Fitting a nanobody to the phosphocarrier protein HPr

The chemical problem at this site is that exposed hydrophobic side chains sit right beside serines, lysines and polar backbone groups. A binder has to cover the greasy parts while compensating any polar group it takes out of water. The target is HPr from Bacillota, and the binder is a 116-residue nanobody. The structures and binding outcomes here are all predictions, with no measurements behind them.

Target sequence: MVSQKVRVKNPSGLHLRPAGVLCSTALQFKCRVRFTFREATVNAKSVLSVLGACVKEGDEITFECEGEDEDQALATMVKAVEEGLGEEQKN

Starting nanobody: QLQLVESGGGLVQAGGSLRLSCTASGSTHNMGWFRQGPGKEREFVAYIKWDGISAYYADSVKGRFTISRDNAKNTLYLQMNSLKSEDTAVYYCAAERPENLAELVWGKGTRVTVSS

Predicted starting complex, target first:
Amino acid sequence: MVSQKVRVKNPSGLHLRPAGVLCSTALQFKCRVRFTFREATVNAKSVLSVLGACVKEGDEITFECEGEDEDQALATMVKAVEEGLGEEQKN
Amino acid sequence: QLQLVESGGGLVQAGGSLRLSCTASGSTHNMGWFRQGPGKEREFVAYIKWDGISAYYADSVKGRFTISRDNAKNTLYLQMNSLKSEDTAVYYCAAERPENLAELVWGKGTRVTVSS
Repeated sequence: MVSQKVRVKNPSGLHLRPAGVLCSTALQFKCRVRFTFREATVNAKSVLSVLGACVKEGDEITFECEGEDEDQALATMVKAVEEGLGEEQKN
Repeated sequence: QLQLVESGGGLVQAGGSLRLSCTASGSTHNMGWFRQGPGKEREFVAYIKWDGISAYYADSVKGRFTISRDNAKNTLYLQMNSLKSEDTAVYYCAAERPENLAELVWGKGTRVTVSS
């Protein structure tokens, strides 16, 4: 298992559109892709789980990837969040 | 095509209760309730896992709302107690497709108005 912390910079957090992008990205990988937030573990491959975490702008989440493609999955998930999950970001 | 139909919305006085229902036309995975108040973005209210046991709530509704589902009837419920004026919104049923958990199917919504 590999893990990494990343800050969400989306102005309305992981709302409908970025949650969908996050889930679609996670579904590209065979390994288990989850993140922790507020001591809860969230299945990143389930859009309702991601939305139900209520992650807001400025919150940090910790990705956890476990399986044969875990390294590539972690790198890709962190990069996707840092790039704004399909939305323009304010500096 | 999977379709979701909500019912049970209406006008209720503050402190009152309502029960919303949502019937699905086919197979679903996790299901949830969202709401959109006047001038606001659609926000998460609650979701329940496919097993009908594991339920999760937004902080603003914890202790007042209860989500449940009857998988034999393909029906999702939201029991809303101790209603407040800020609960006024259009309530939407949402479901994950079993074949793609990244896609949500939405109902057309049911209006809930809480008067003082």

Numbering is sequential along each chain and follows no antibody scheme. I mark target residues as HPr's, and all others belong to the nanobody.

At the start, N30, F34, Y47, E96 and L104 surround HPr L48. E96 hydrogen-bonds to HPr S46 and the backbone of HPr V47 and L48, while N30 also bonds to that serine. F44 covers HPr G52 and C54, and R42 and W106 meet HPr L16. Each variant is built on, and compared with, the best design so far.

With L101→K, predicted binding weakens sharply. The leucine, in the CDR3 loop, rests against HPr S46 and makes a backbone-to-backbone hydrogen bond with HPr V47. The lysine variant cannot be placed reliably, so I can only infer that a charge is costly this close to the target.

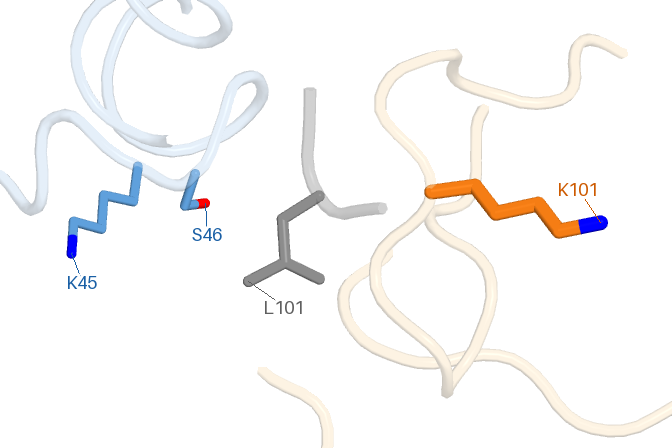
L101→K laid onto the earlier pose near HPr K45 and S46, with the old side chain gray, the new one orange and target residues blue. Dashes in these pictures mark polar contacts in a single prediction; the text goes by what most predictions agree on, which may be fewer bonds.

Modeling suggests that L104→Y costs the nanobody affinity. Leucine lies against HPr V47 and L48, whereas tyrosine keeps the valine but trades HPr L48 for L16. The larger ring probably fits this aliphatic patch less well.

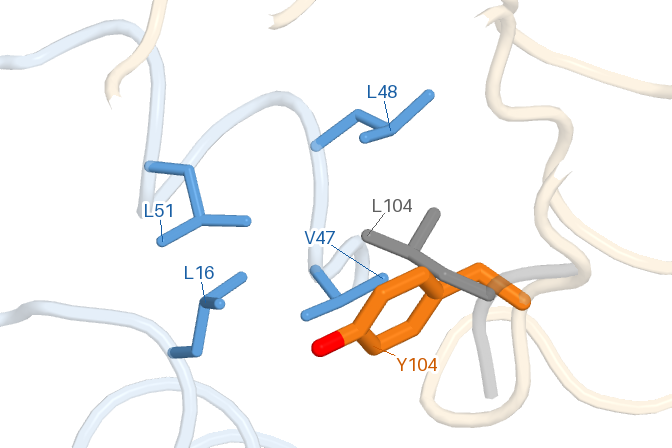
L104→Y beside HPr L16, V47, L48 and L51.

The pair Y47→M and L101→I is computed to be a roughly neutral change. Tyrosine spans HPr L48, S49 and G52, and methionine reaches only the leucine. Isoleucine adds contact with HPr K45 but lacks the backbone bond to HPr V47. New packing of F44 against HPr L51 and Y56 against HPr G52 may offset the losses. The starting design stays.

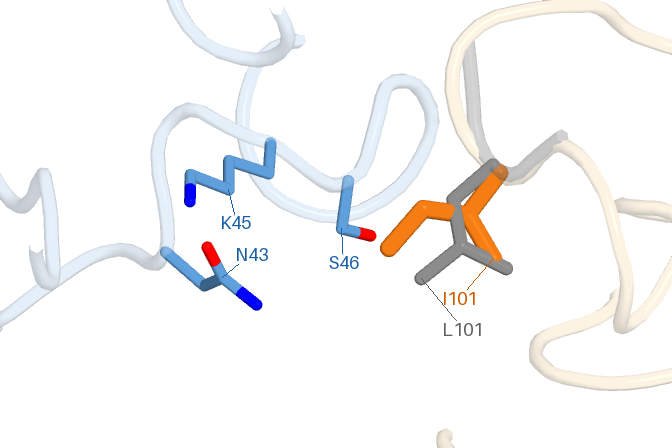
L101→I beside HPr N43, K45 and S46.

Introducing I53→T and P98→E raises predicted affinity. Neither position has a lasting contact with the target, before or after. However, N100 now hydrogen-bonds to HPr N43 and leans on HPr K45, and L101 exchanges its packing on HPr S46 for a backbone bond with HPr K45. Removing proline might let CDR3 settle differently, but the two substitutions are not tested apart. Both are carried forward.

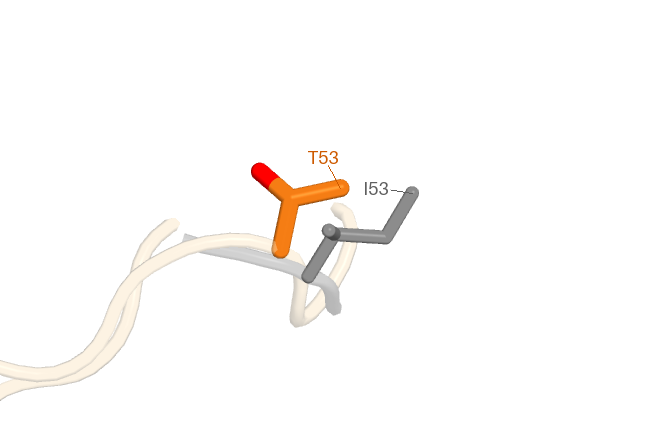
I53→T, with no target residue close enough to draw.

The A102→T variant is expected to be less able to bind. Alanine sits against the helix bearing HPr C23 and S24, and threonine touches HPr C23 and L27 instead. N100 loses its contacts with HPr N43 and K45, and R42 leaves HPr L16. A side chain branched so near the backbone may nudge the loop aside.

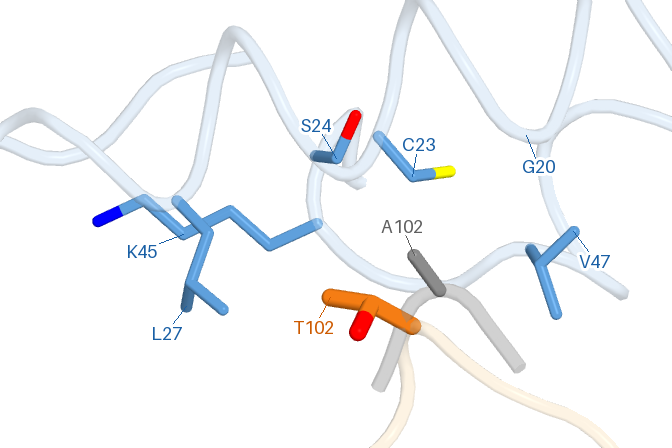
A102→T among HPr residues including C23, S24 and L27.

With L104→Y, now on the design carrying T53 and E98, modeled binding weakens greatly. Tyrosine again gives up HPr L48, this time lying against HPr V47 and L51, and the N100 and R42 contacts disappear. Losing HPr L48 in both backgrounds suggests that leucine's shape matters here, beyond its hydrophobicity.

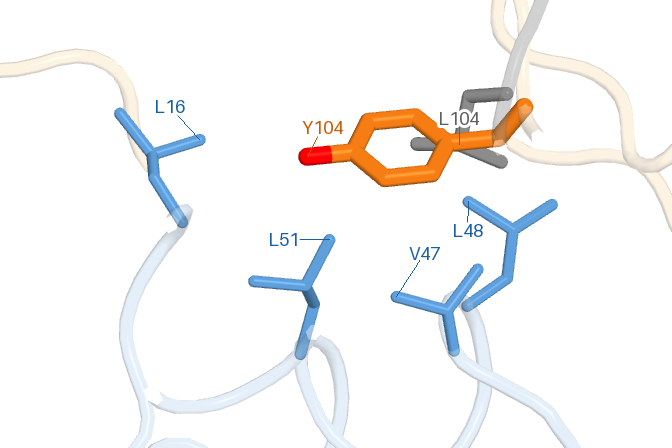
L104→Y with HPr L16, V47, L48 and L51.

Modeling indicates that G32→T with Y47→V brings a large loss of affinity. Threonine presses on HPr L48, which glycine only grazed, and valine drops the tyrosine's contacts with HPr S49 and G52. N30 and Y56 pick those up, but F34 comes off HPr L48, R42 leaves HPr L16 and N100 loses its hydrogen bond. Threonine may fill space that the target's leucine needs, though valine could share the blame.

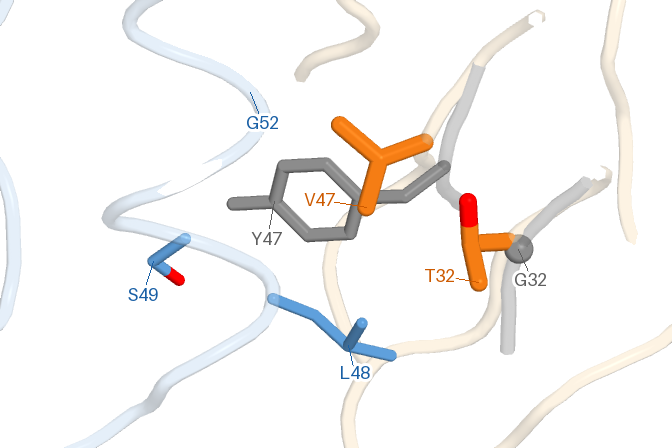
G32→T and Y47→V near HPr L48, S49 and G52.

For Y47→R with L104→D, the prediction is a much poorer binder. The pose shifts, and arginine only brushes HPr S49. Aspartate, replacing a hydrophobic contact, hydrogen-bonds to HPr S46 and the backbone of HPr V47 and L48, while E96 loses those backbone bonds and gains one to HPr S49. The carboxylates seem to compete for one site, so the new bonds largely replace existing ones while packing is sacrificed.

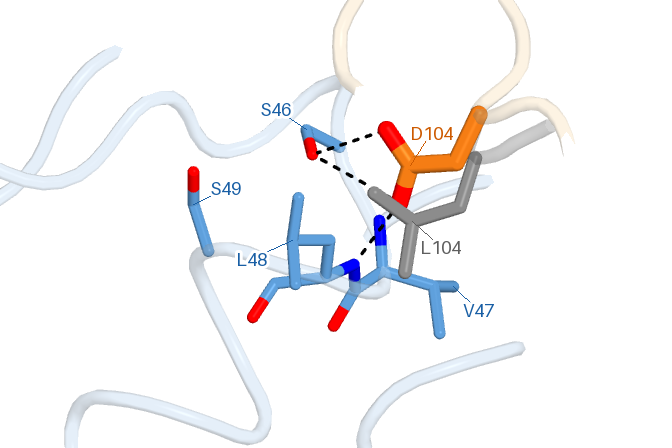
L104→D near HPr S46, V47, L48 and S49, with the old binder laid onto the new pose.

Introducing N100→Q lowers computed affinity steeply. Asparagine bonds to HPr N43 and rests on HPr K45, but glutamine finds no stable partner, and the L101 backbone bond to HPr K45 goes too. Both side chains are amides, so the extra methylene presumably spoils the local geometry.

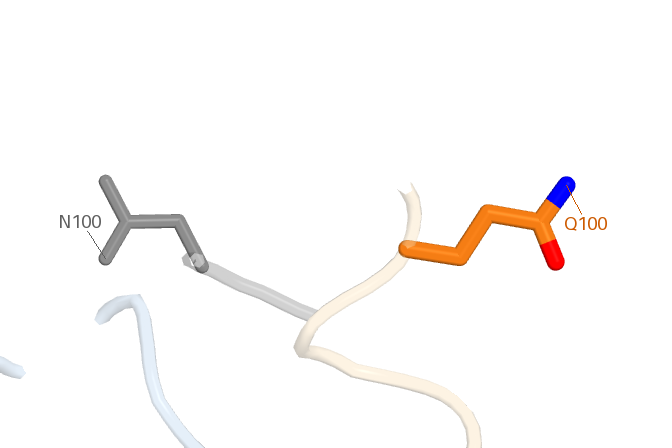
N100→Q with the old binder laid onto the new pose and no target residue near enough to draw.

The E96→R variant is predicted to be far less able to bind. Glutamate's bonds to HPr S46, V47 and L48 lie at the start of a helix, where free backbone NH groups welcome a negative charge. Arginine is positive and donates hydrogen bonds, a likely mismatch, although there is no trustworthy pose to inspect.

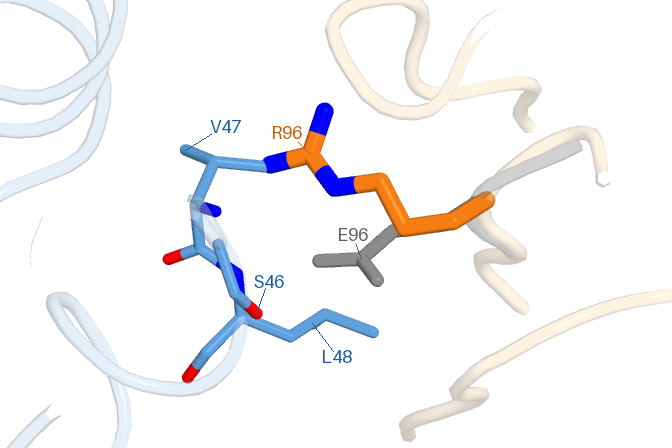
E96→R laid onto the earlier pose beside HPr S46, V47 and L48.

With A102→T and E103→L, predicted binding weakens. Position 103 only skims HPr V47 as either residue. Threonine again swaps HPr S24 for L27, and N100 and R42 lose the same contacts as with A102→T alone. The added leucine apparently has too little to cover to rescue anything.

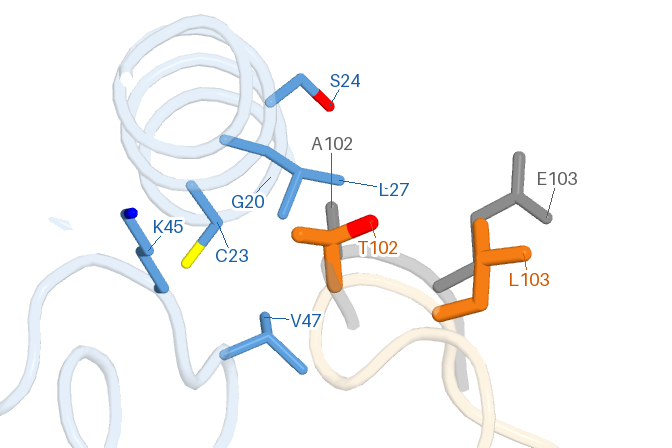
A102→T and E103→L near HPr C23, S24, L27 and V47.

Modeling suggests that, upon E96→W and A102→Q, the nanobody loses much of its affinity. No dependable pose emerges. Tryptophan removes the carboxylate facing the backbone of HPr V47 and L48, and glutamine adds length where alanine meets HPr C23 and S24. Either could hurt, though the arginine result makes me suspect position 96.

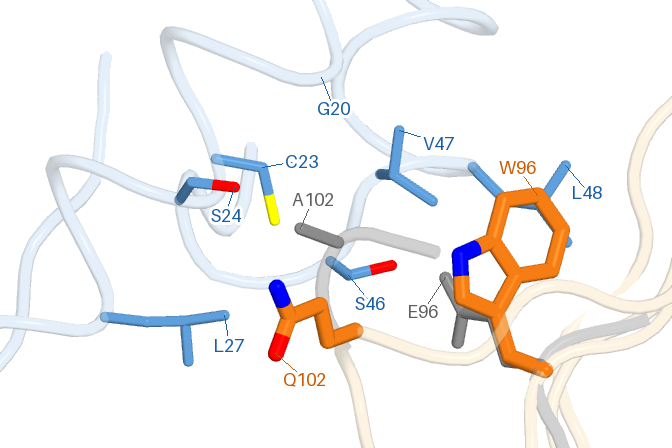
E96→W and A102→Q laid onto the earlier pose near HPr C23, S24, S46, V47 and L48.

The combination of N100→L and A102→L is computed to bind much more weakly. L102 keeps alanine's contacts and adds HPr L27, but L100 abandons HPr N43 and K45 and scarcely reaches HPr L27. L101 loses its backbone bonds to HPr K45 and V47, and R42 leaves HPr L16. Extra hydrophobic contact seems a poor exchange for the loop's hydrogen bonds.

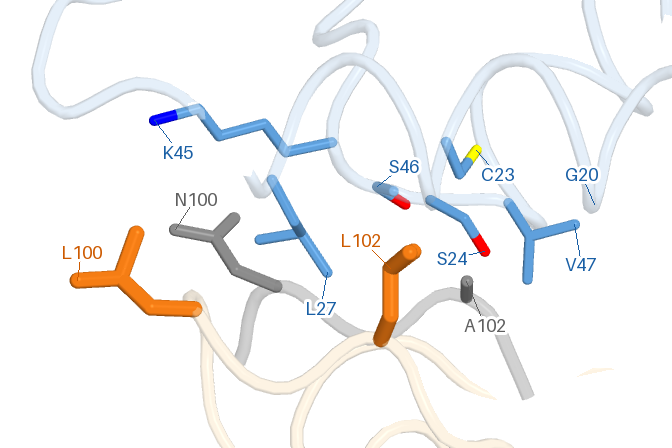
N100→L and A102→L near HPr C23, S24, L27 and K45.

Introducing N100→L alone lowers predicted affinity severely. Leucine's side chain cannot hydrogen-bond to HPr N43 and hardly meets HPr K45, and the L101 backbone bond to that lysine is lost, as with glutamine. This substitution is therefore enough for a large loss without any change at 102.

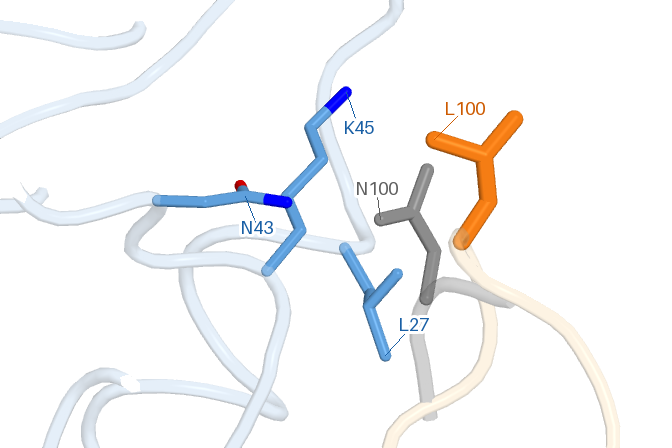
N100→L beside HPr L27, N43 and K45.

The Y47→T variant is expected to be better able to bind. Threonine keeps HPr L48 and releases HPr S49 and G52. Y56 takes over that glycine and L101 regains HPr S46, while the R42 and N100 contacts vanish. These contacts do not readily explain the gain. Nor need smaller size, since methionine and valine pack similarly and, with their accompanying substitutions, bring no improvement. N100's bond to HPr N43 now looks dispensable, so asparagine's value may lie in shaping the loop. T47 joins the best design so far.

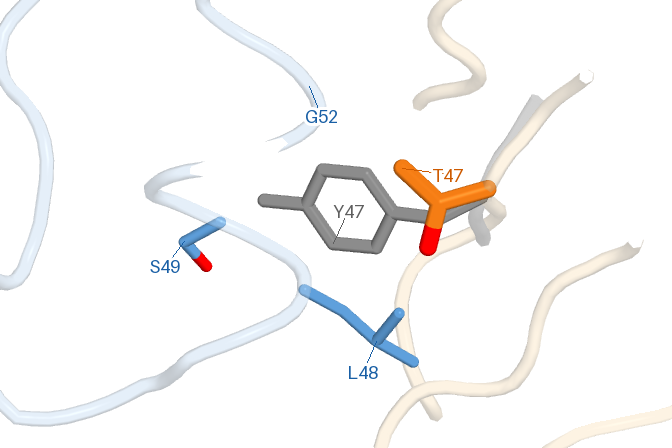
Y47→T beside HPr L48, S49 and G52.

With H29→Y and T47→Y, modeled binding weakens. Position 29 makes no persistent contact either way. The restored Y47 regains HPr S49 and G52 and even hydrogen-bonds to the serine, but Y56 leaves the glycine, and L101 loses HPr S46 and its backbone bond to HPr V47. This agrees with a preference for threonine at 47, though an effect of Y29 cannot be excluded.

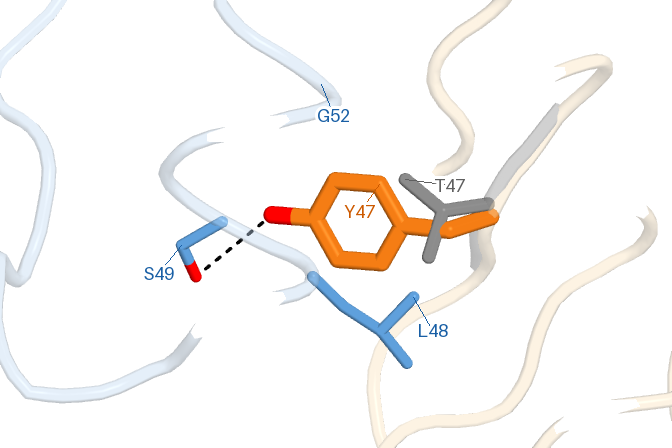
T47→Y beside HPr L48, S49 and G52.

Modeling suggests that, given N30→D and L101→P, the nanobody retains about the same affinity. Aspartate stays against HPr L48 but loses the bond to HPr S46. Proline packs against HPr L27 instead of S46 and preserves the backbone bond with HPr V47, presumably through its carbonyl, since it has no NH. A new bond from the nanobody's K49 to HPr S49 may help compensate. The pair is not kept.

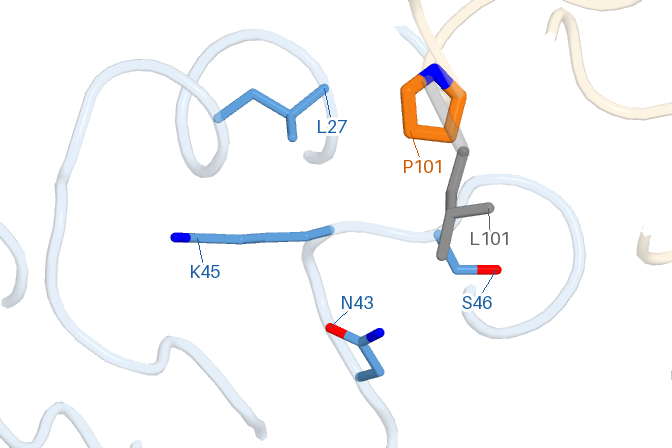
L101→P near HPr L27, N43, K45 and S46.

For A102→P, the computed verdict is an essentially neutral change. Alanine here touches HPr C23 and L27, and proline keeps only the leucine. L101 loses its hold on HPr S46 and V47 while N100 recovers HPr N43 and K45, which looks like an even trade along the loop. Alanine stays.

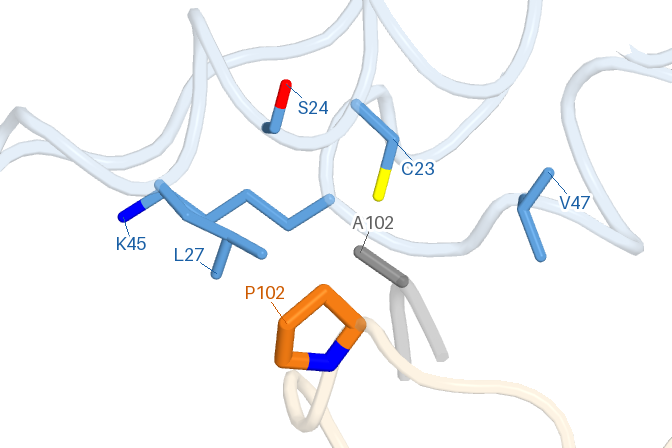
A102→P among HPr residues including C23, S24 and L27.

Introducing N30→D and T47→Y lowers predicted affinity drastically. The variant has no reliable pose, so contacts cannot settle why. Aspartate may forfeit asparagine's bond to HPr S46 and put a negative charge near E96, while tyrosine undoes a favorable substitution. Since D30 is tolerated alongside P101 and T47, any cost it carries probably depends on its neighbors.

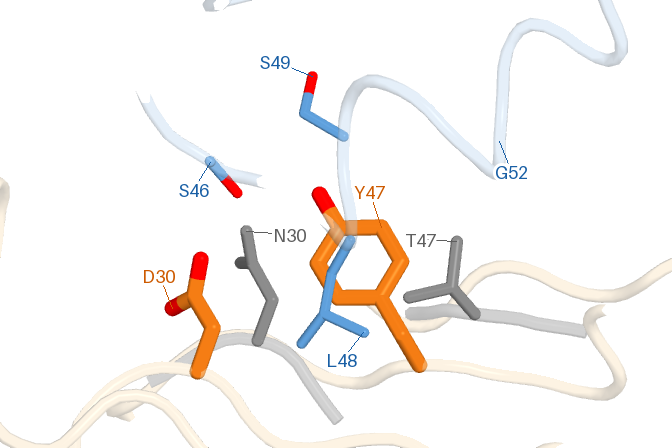
N30→D and T47→Y near HPr S46, L48, S49 and G52.

The best design overall carries Y47→T, I53→T and P98→E. It is predicted to bind better than the starting nanobody, and its interface is modeled with confidence.

Final sequence: QLQLVESGGGLVQAGGSLRLSCTASGSTHNMGWFRQGPGKEREFVATIKWDGTSAYYADSVKGRFTISRDNAKNTLYLQMNSLKSEDTAVYYCAAEREENLAELVWGKGTRVTVSS

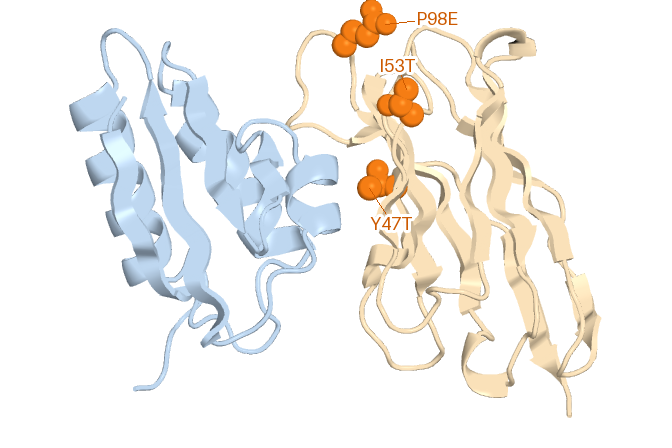
The whole final complex, with HPr pale blue, the nanobody pale orange and the side chains that differ from the start as orange spheres.

For this target, the predictions favor glutamate at 96 to meet HPr S46 and the backbone of HPr V47 and L48, with hydrophobic packing around it. That means L104 on HPr V47 and L48, F34 on HPr L48 and L51, F44 across HPr L51, G52 and C54, and W106 on HPr L16, although those aromatics are never varied. They favor threonine at 47, with Y56 covering HPr G52, asparagine at 100, and T53 and E98 as a pair despite their lack of direct contact. Asparagine is the safer choice at 30.

Leucine at 101 and alanine at 102 suit the loop, and proline at either position or isoleucine at 101 is tolerated in the settings tried. The predictions argue against lysine at 101, arginine at 96, tyrosine at 104, threonine at 102, and glutamine or leucine at 100. On the weaker evidence of paired substitutions, they also discourage tryptophan at 96, a competing carboxylate at 104 and added bulk at G32 beside HPr L48.